# Reading a minibinder interface, side chain by side chain

The starting design is a helical minibinder of 94 residues, modeled against a DUF488 domain-containing protein.

Target sequence: MDIRIKRVYDAPSPDDGTRIFVDRLWPRGISKERLAADLWLKGVTPSTELRTWFHKDKERFDEFRKHYLAELAMAGSDMETLRSEAEKGRITLLTAAKDEERNHVVVLKDYLLAAHPKTKRS

Starting binder sequence: SKELEKIVKKFIREALSFEGLSKEFRYGLELILNGADLITLEGMKLALKRSQRSLKELKKKGKISKKGAKAYKKIHKAFRKAIKEMKKVEKKNQ

Predicted starting complex, target first:
Amino acid sequence: MDIRIKRVYDAPSPDDGTRIFVDRLWPRGISKERLAADLWLKGVTPSTELRTWFHKDKERFDEFRKHYLAELAMAGSDMETLRSEAEKGRITLLTAAKDEERNHVVVLKDYLLAAHPKTKRS
Amino acid sequence: SKELEKIVKKFIREALSFEGLSKEFRYGLELILNGADLITLEGMKLALKRSQRSLKELKKKGKISKKGAKAYKKIHKAFRKAIKEMKKVEKKNQ
């Protein structure tokens, strides 16, 4: 799988493959044309409850990760859509998150890669 | 705690025994099982809420059979049982 992460403020590139927006809320100051998302998959985003909980204390990233993974495990058709696109070719996950290392999209990428253990039947 | 881990494992194994689950959903349940020592009461509540939302979205999109919807409801019942038992453990430990 070839999974990239970009901020919504970074310029679109022909090399991005399928561009998939994975924040719950529309990013401030970004037009539809500038975002250039092929898909908006709200069903794989953290719940409002979890986002609010994490916003109160960013040092809780390890706990956030565990809770978000539990939510992702129960994500239905949007997770199936996301995995299908990742299997077809490169995808670029788009987020407005400021912290590029401690955000939900890093967790989502890890989940996608972990959900594809090395199987001989791939 | 070890008590909570045992409860999570018990009910996730029950959920994994149900027929009609999608491949993605089975994998998600296996991840919860493998990390059962890290699952809190709040984590289980979040998982249940997400699964309920997922079922609603599948019904809205017409992407789920009657058999598949029944499988989701069985899992939701197992999760509610787990949450009930986990609440009792937390009450005893207060």

The binder presents its second and third helices to a mostly helical surface. Helix 2 lies across target Ala73, Met79, Arg83 and Tyr111, while helix 3 runs past target Glu49, His67 and Glu71. Both helices meet target Met74, as does one side chain from helix 4.

All structures and binding outcomes here are computed, and none has been tested by experiment. Each design is compared with its parent, the best design up to that point, and replacements are always in the binder.

## 1. Glu24 to Asn

Glu24, in helix 2, rests against target Met79, Glu80 and Arg83 and forms a salt bridge with the arginine. With Asn here, predicted binding is reduced. The model cannot place this binder reliably, but losing the charge pair may be more than this parent can absorb.

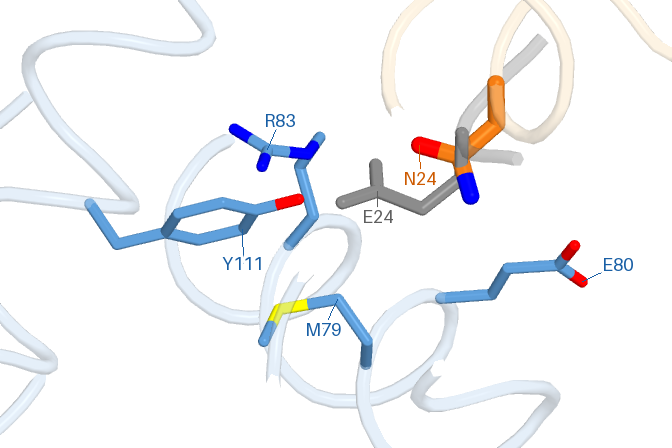
Glu24 to Asn, overlaid on the parent's pose, with the old side chain gray, the new one orange, and target Met79, Glu80, Arg83 and Tyr111 blue. In every panel, a dashed line is a polar contact in that particular model; the text follows the consensus of the predictions, so the two can differ.

## 2. Glu24 to Gly

Gly removes the same side chain altogether, including the carboxylate that pairs with target Arg83. The design is less likely to bind, by the model, and its placement is uncertain. Besides giving up contacts, glycine may loosen the helix through its flexible backbone.

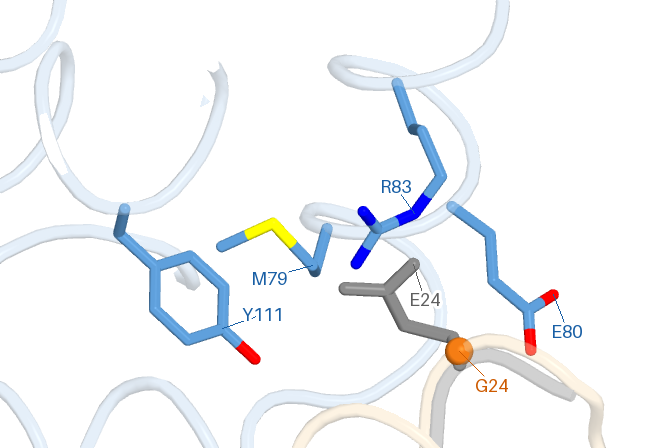
Glu24 to Gly beside target Met79, Glu80, Arg83 and Tyr111.

## 3. Ile32 to Lys

Ile32 of helix 2 sits against target Ala73. Replacing it with Lys is predicted to destabilize the complex severely. No dependable arrangement emerges, perhaps because alanine's methyl group offers nothing to compensate a partly buried charge.

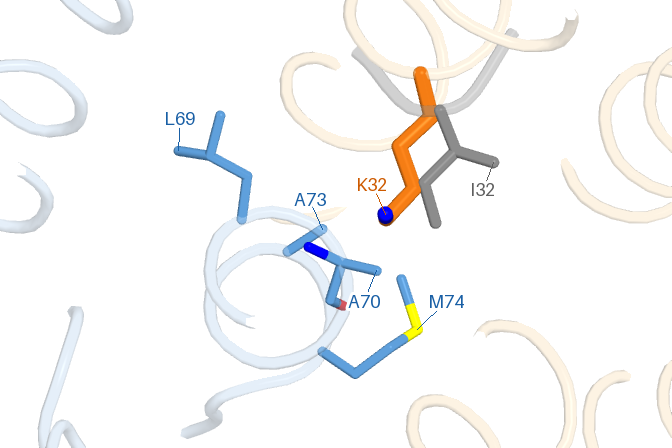
Ile32 to Lys, overlaid on the parent's pose, near target Leu69, Ala70, Ala73 and Met74.

## 4. Ser51 to Gly

Ser51, in helix 3, touches target Met74. With Gly, predicted binding is essentially unchanged, and the parent is kept.

Gly51 only grazes the methionine. Binder Ile75 gains contact with it as Leu29 loses contact, and binder Ser22 and Glu24 let go of target Glu80. Binder Ile32 and Leu46 newly reach target Ala70 and Leu50, respectively, so gains and losses may cancel.

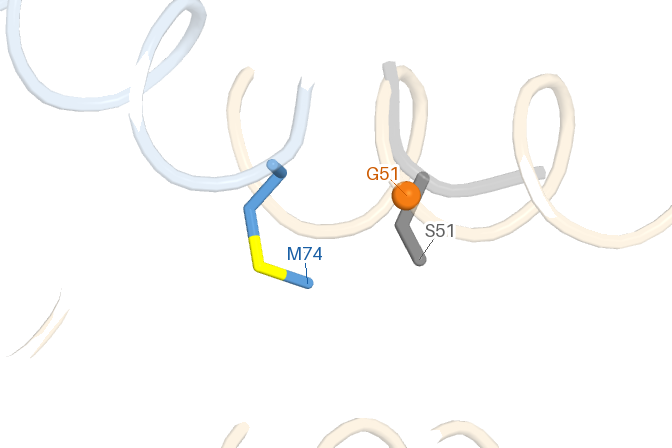
Ser51 to Gly next to target Met74.

## 5. Phe79 to Ala

Phe79 reaches from helix 4 to target Met74. Trimming it to Ala makes the design much less likely to bind, by the model, and leaves the pose unresolved. The ring probably helps enclose the methionine and may also brace the binder's own helices.

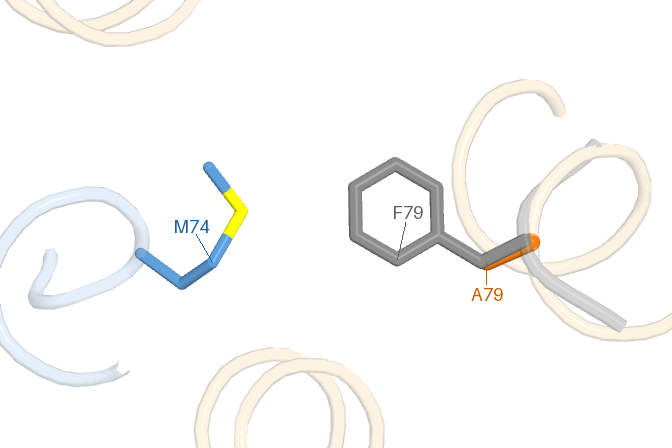
Phe79 to Ala, overlaid on the parent's pose, with target Met74.

## 6. Glu24 to Asp

Asp keeps the charge that Glu24 presents to target Arg83, on a side chain one carbon shorter. Predicted binding is sharply reduced, with no trustworthy pose. Charge alone seems insufficient here, and reach or aspartate's poor fit to helices may matter.

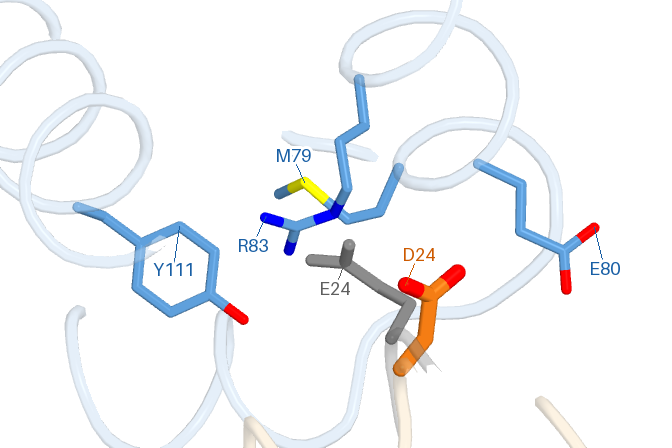
Glu24 to Asp beside target Met79, Glu80, Arg83 and Tyr111.

## 7. Glu24 to Leu

Leu puts a purely nonpolar group where Glu24 meets target Met79, Glu80 and Arg83. This is predicted to destabilize the complex greatly. The binder's position is uncertain, but a site flanked by two charged residues plausibly prefers a partner that can hydrogen-bond.

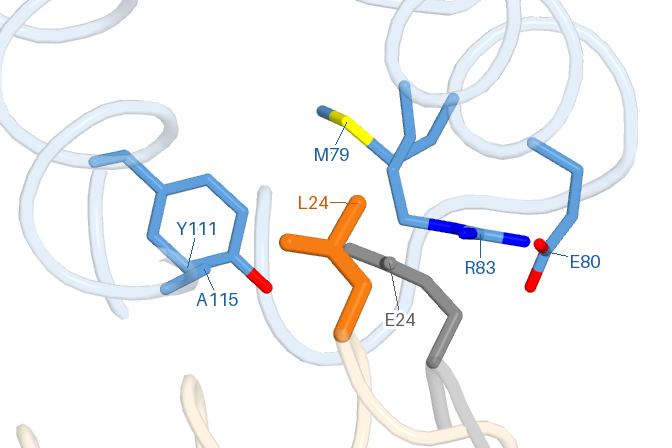
Glu24 to Leu among target Met79, Glu80, Arg83, Tyr111 and Ala115.

## 8. Leu46 to Phe

Leu46 of helix 3 lies against target His67 and Glu71. Phe leaves predicted binding about the same and is not carried forward.

The ring keeps both contacts and adds target Glu49 and Leu50. Meanwhile, binder Tyr27 loses its hydrogen bonds to the backbone of target Ala114 and Ala115, which may offset the extra packing.

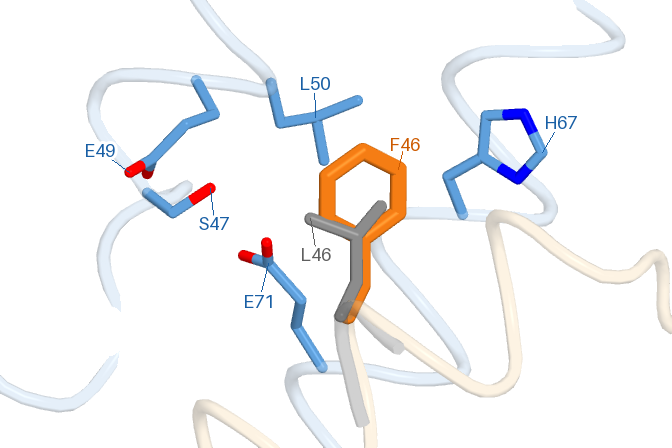
Leu46 to Phe with target Glu49, Leu50, His67 and Glu71.

## 9. Arg50 to Gly

Arg50, in helix 3, forms a salt bridge with target Glu71, hydrogen-bonds to the backbone of target Gly43 and Thr45, and lies along target Met74 and Ala75. It also sits near the like charge of target Arg24.

With Gly, predicted binding is greatly reduced, and the model settles on no clear complex. Arginine's polar network and packing apparently outweigh any repulsion.

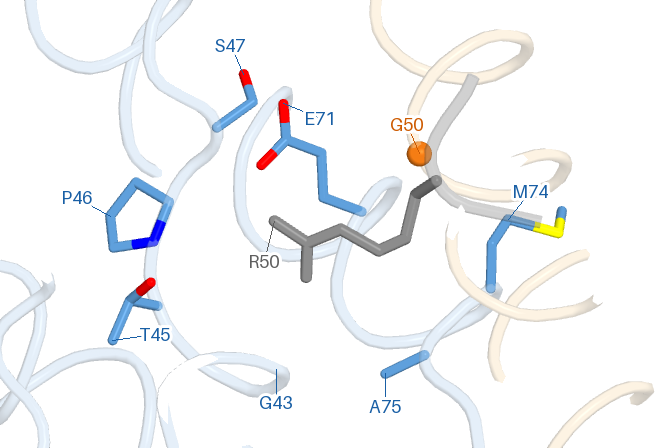
Arg50 to Gly with target Gly43, Thr45, Glu71, Met74 and Ala75.

## 10. Gly28 to Tyr

Gly28 of helix 2 only brushes target Ala73, Met74 and Tyr111. The Tyr design is far less likely to bind, by the model, and cannot be placed with confidence. The absence of a side chain may be what lets the helix approach so closely.

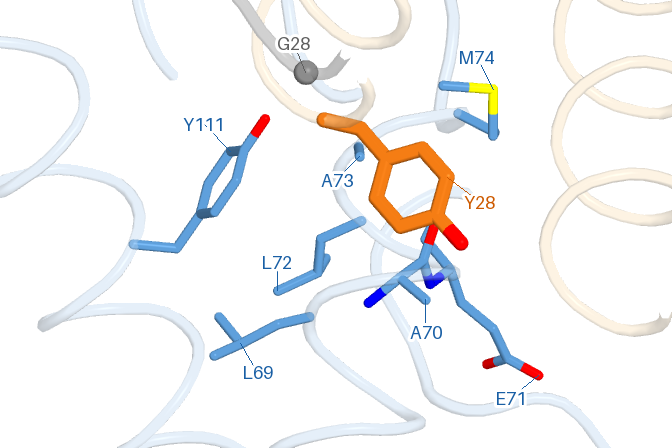
Gly28 to Tyr, overlaid on the parent's pose, near target Ala73, Met74 and Tyr111.

## 11. Leu29 to Tyr

Leu29, also in helix 2, contacts target Met74. Tyr is predicted to destabilize the complex markedly. There is no reliable structure to inspect, though a larger ring with a polar tip may fit poorly among the groups surrounding the methionine.

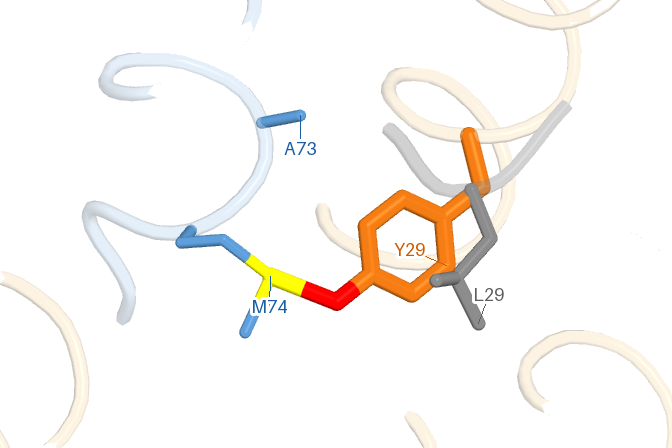
Leu29 to Tyr beside target Ala73 and Met74.

## 12. Lys49 to Tyr

Lys49 of helix 3 makes a salt bridge with target Glu49. When it becomes Tyr, predicted binding is strongly reduced. The pose is uncertain, and a likely cause is that a neutral, rigid ring cannot replace the flexible charged partner.

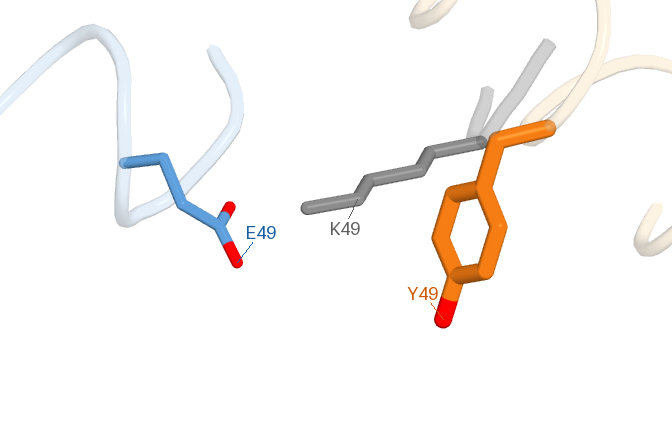
Lys49 to Tyr with target Glu49.

## 13. Leu29 to Phe and Ala47 to Lys

Leu29 touches target Met74, and Ala47, in helix 3, faces target Ala70. Together the replacements make the design much less likely to bind, by the model, with no settled placement. Either larger side chain could crowd the interface, and their effects cannot be separated.

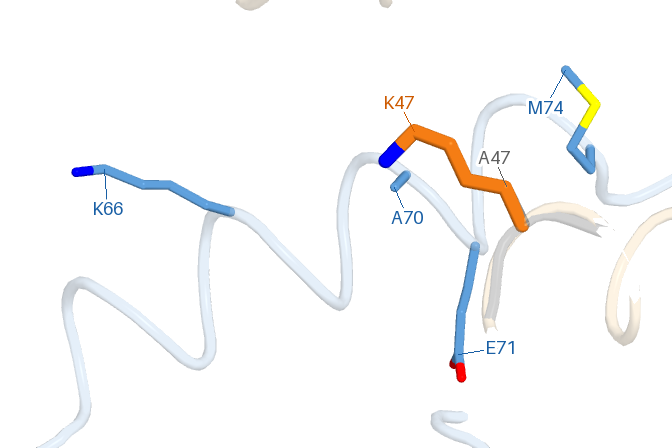
Ala47 to Lys, overlaid on the parent's pose, near target Lys66, Ala70, Glu71 and Met74.

## 14. Leu29 to Glu and Glu42 to Lys

One replacement puts a charge where Leu29 meets target Met74. The other reverses the charge of Glu42, a helix 3 residue that skims target His67. Predicted binding is heavily reduced, and the complex is poorly defined. Burying a carboxylate beside methionine is a plausible cost, although Lys42 may contribute.

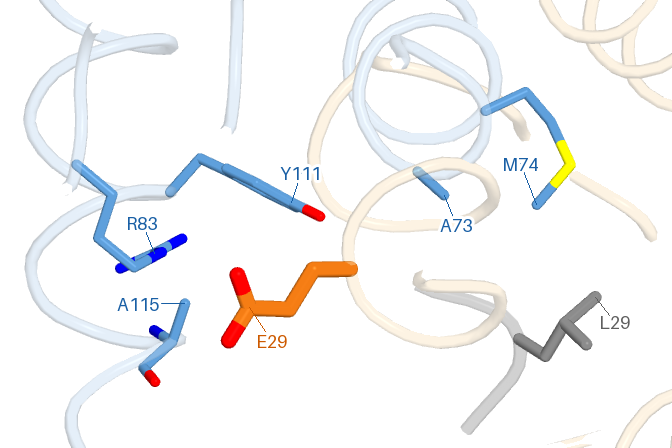
Leu29 to Glu, overlaid on the parent's pose, near target Ala73 and Met74.

## 15. Leu31 to Phe

Leu31, in helix 2, leans on target Tyr111. Phe is predicted to stabilize the complex substantially, and this design becomes the parent.

The ring keeps that contact and extends to target Leu69, Ala114 and Ala115, probably filling a nonpolar patch that leucine only partly covers. Binder Ser22 and Tyr27 lose their hydrogen bonds to the target, a price the broader packing appears to repay.

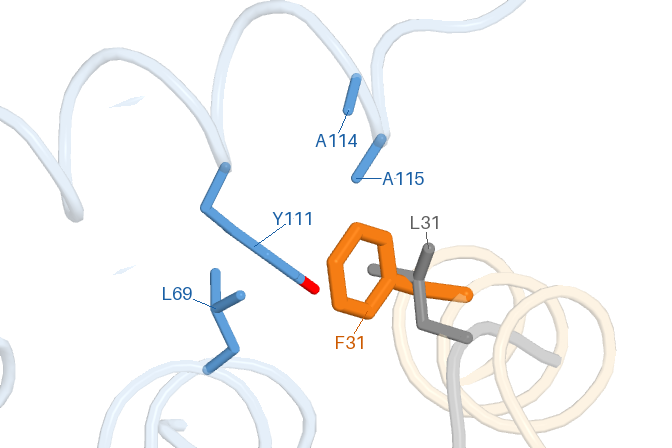
Leu31 to Phe among target Leu69, Tyr111, Ala114 and Ala115.

## 16. Glu24 to Asn

In the Phe31 parent, Glu24 still touches target Met79 and Glu80 and pairs with target Arg83. With Asn, predicted binding is improved, and the new parent carries both Phe31 and Asn24.

Asn24 retains the Met79 and Glu80 contacts and hydrogen-bonds to Arg83 and to the backbone of target Ala75. An amide can both donate and accept hydrogen bonds, which may suit these partners. The same replacement reduces predicted binding in design 1, so its value depends on Phe31, perhaps through how the ring seats helix 2.

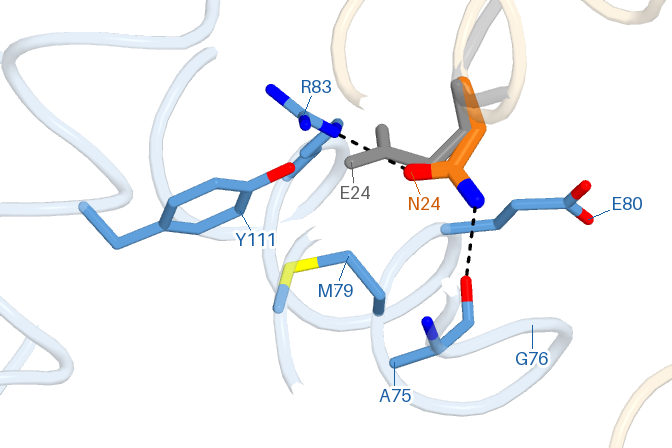
Glu24 to Asn with target Ala75, Met79, Glu80 and Arg83.

## 17. Leu46 to Pro and Ser51 to Met

Both positions lie in helix 3, with Leu46 against target His67 and Glu71, and Ser51 against target Met74. The pair is predicted to destabilize the complex considerably.

Pro46 keeps only the Glu71 contact, and Met51 touches target Met74 while binder Leu29 no longer does. Proline lacks a backbone NH and may distort the helix, or Met51 may crowd its neighbors. Neither effect is isolated.

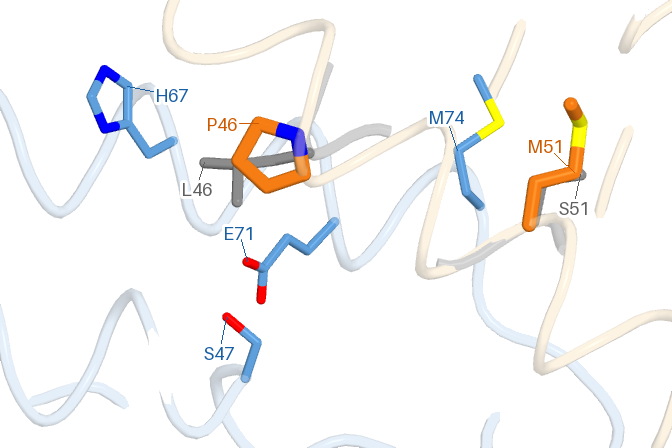
Leu46 to Pro and Ser51 to Met with target Ser47, His67, Glu71 and Met74.

## 18. Gly28 to Tyr

In the current parent, Gly28 still makes only glancing contact with target Ala73, Met74 and Tyr111. With Tyr, predicted binding is greatly reduced.

The binder adopts a different pose, in which Tyr28 hydrogen-bonds to target His67 and touches target Ala70 and Met74. The shift suggests that the original arrangement has no room for the ring.

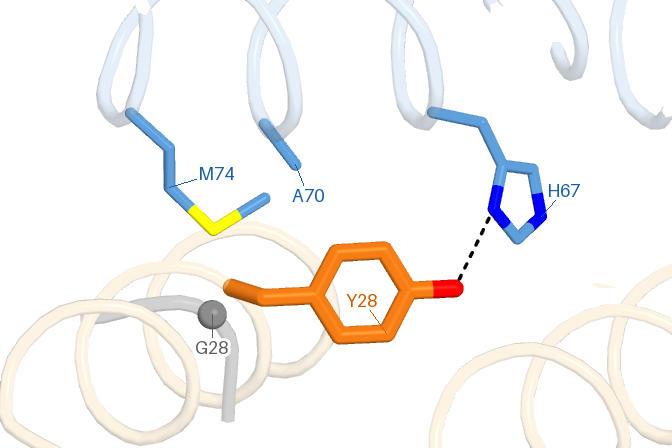
Gly28 to Tyr, with the parent overlaid on the new pose, near target His67, Ala70 and Met74.

## 19. Ile12 to Ala and Gly35 to His

Neither Ile12 in helix 1 nor Gly35 in helix 2 touches the target consistently. With both replaced, the design is more likely to bind, by the model, and both are kept. The new residues also lack persistent target contacts, so the contacts do not explain the gain, and neither replacement can be credited alone.

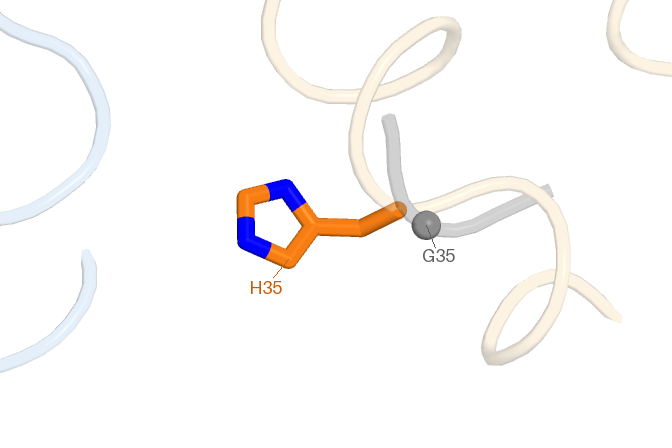
Gly35 to His, with no target residue near enough to show.

## The resulting binder

Design 19 is the best overall, with predicted binding much improved over the start and a confidently modeled interface. It carries Ile12 to Ala, Glu24 to Asn, Leu31 to Phe and Gly35 to His.

Final binder sequence: SKELEKIVKKFAREALSFEGLSKNFRYGLEFILNHADLITLEGMKLALKRSQRSLKELKKKGKISKKGAKAYKKIHKAFRKAIKEMKKVEKKNQ

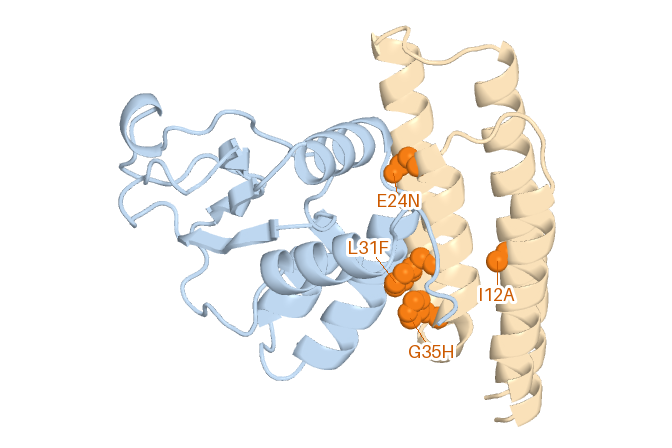
The whole final complex, with the target pale blue, the binder pale orange and the side chains that differ from the start as orange spheres.

## What this target wants from a binder

The predictions favor a fitted nonpolar center. Binder Phe25, Leu29 and Phe79 surround target Met74, Ile32 covers target Ala73, and Phe31 spans target Leu69, Tyr111, Ala114 and Ala115. Small residues appear to suit the close approaches at binder Gly28 and, less certainly, Ala47.

Around that center, the model favors matched polar partners: binder Lys49 for target Glu49, and binder Arg50 for target Glu71 and the nearby loop backbone. Binder position 24 does best with Asn when Phe31 is present and with Glu alongside Leu31. Phe46 and Gly51 are each tolerated without benefit, while Ala12 and His35 are supported only as a pair.

The predictions argue against stripping the side chains from binder positions 50 and 79, putting Tyr at 28, 29 or 49, or placing Lys at 32. Gly, Asp and Leu at 24 all fare poorly in the starting background. Charge at 29 or 47 and proline within helix 3 also look risky, although that evidence comes only from paired replacements.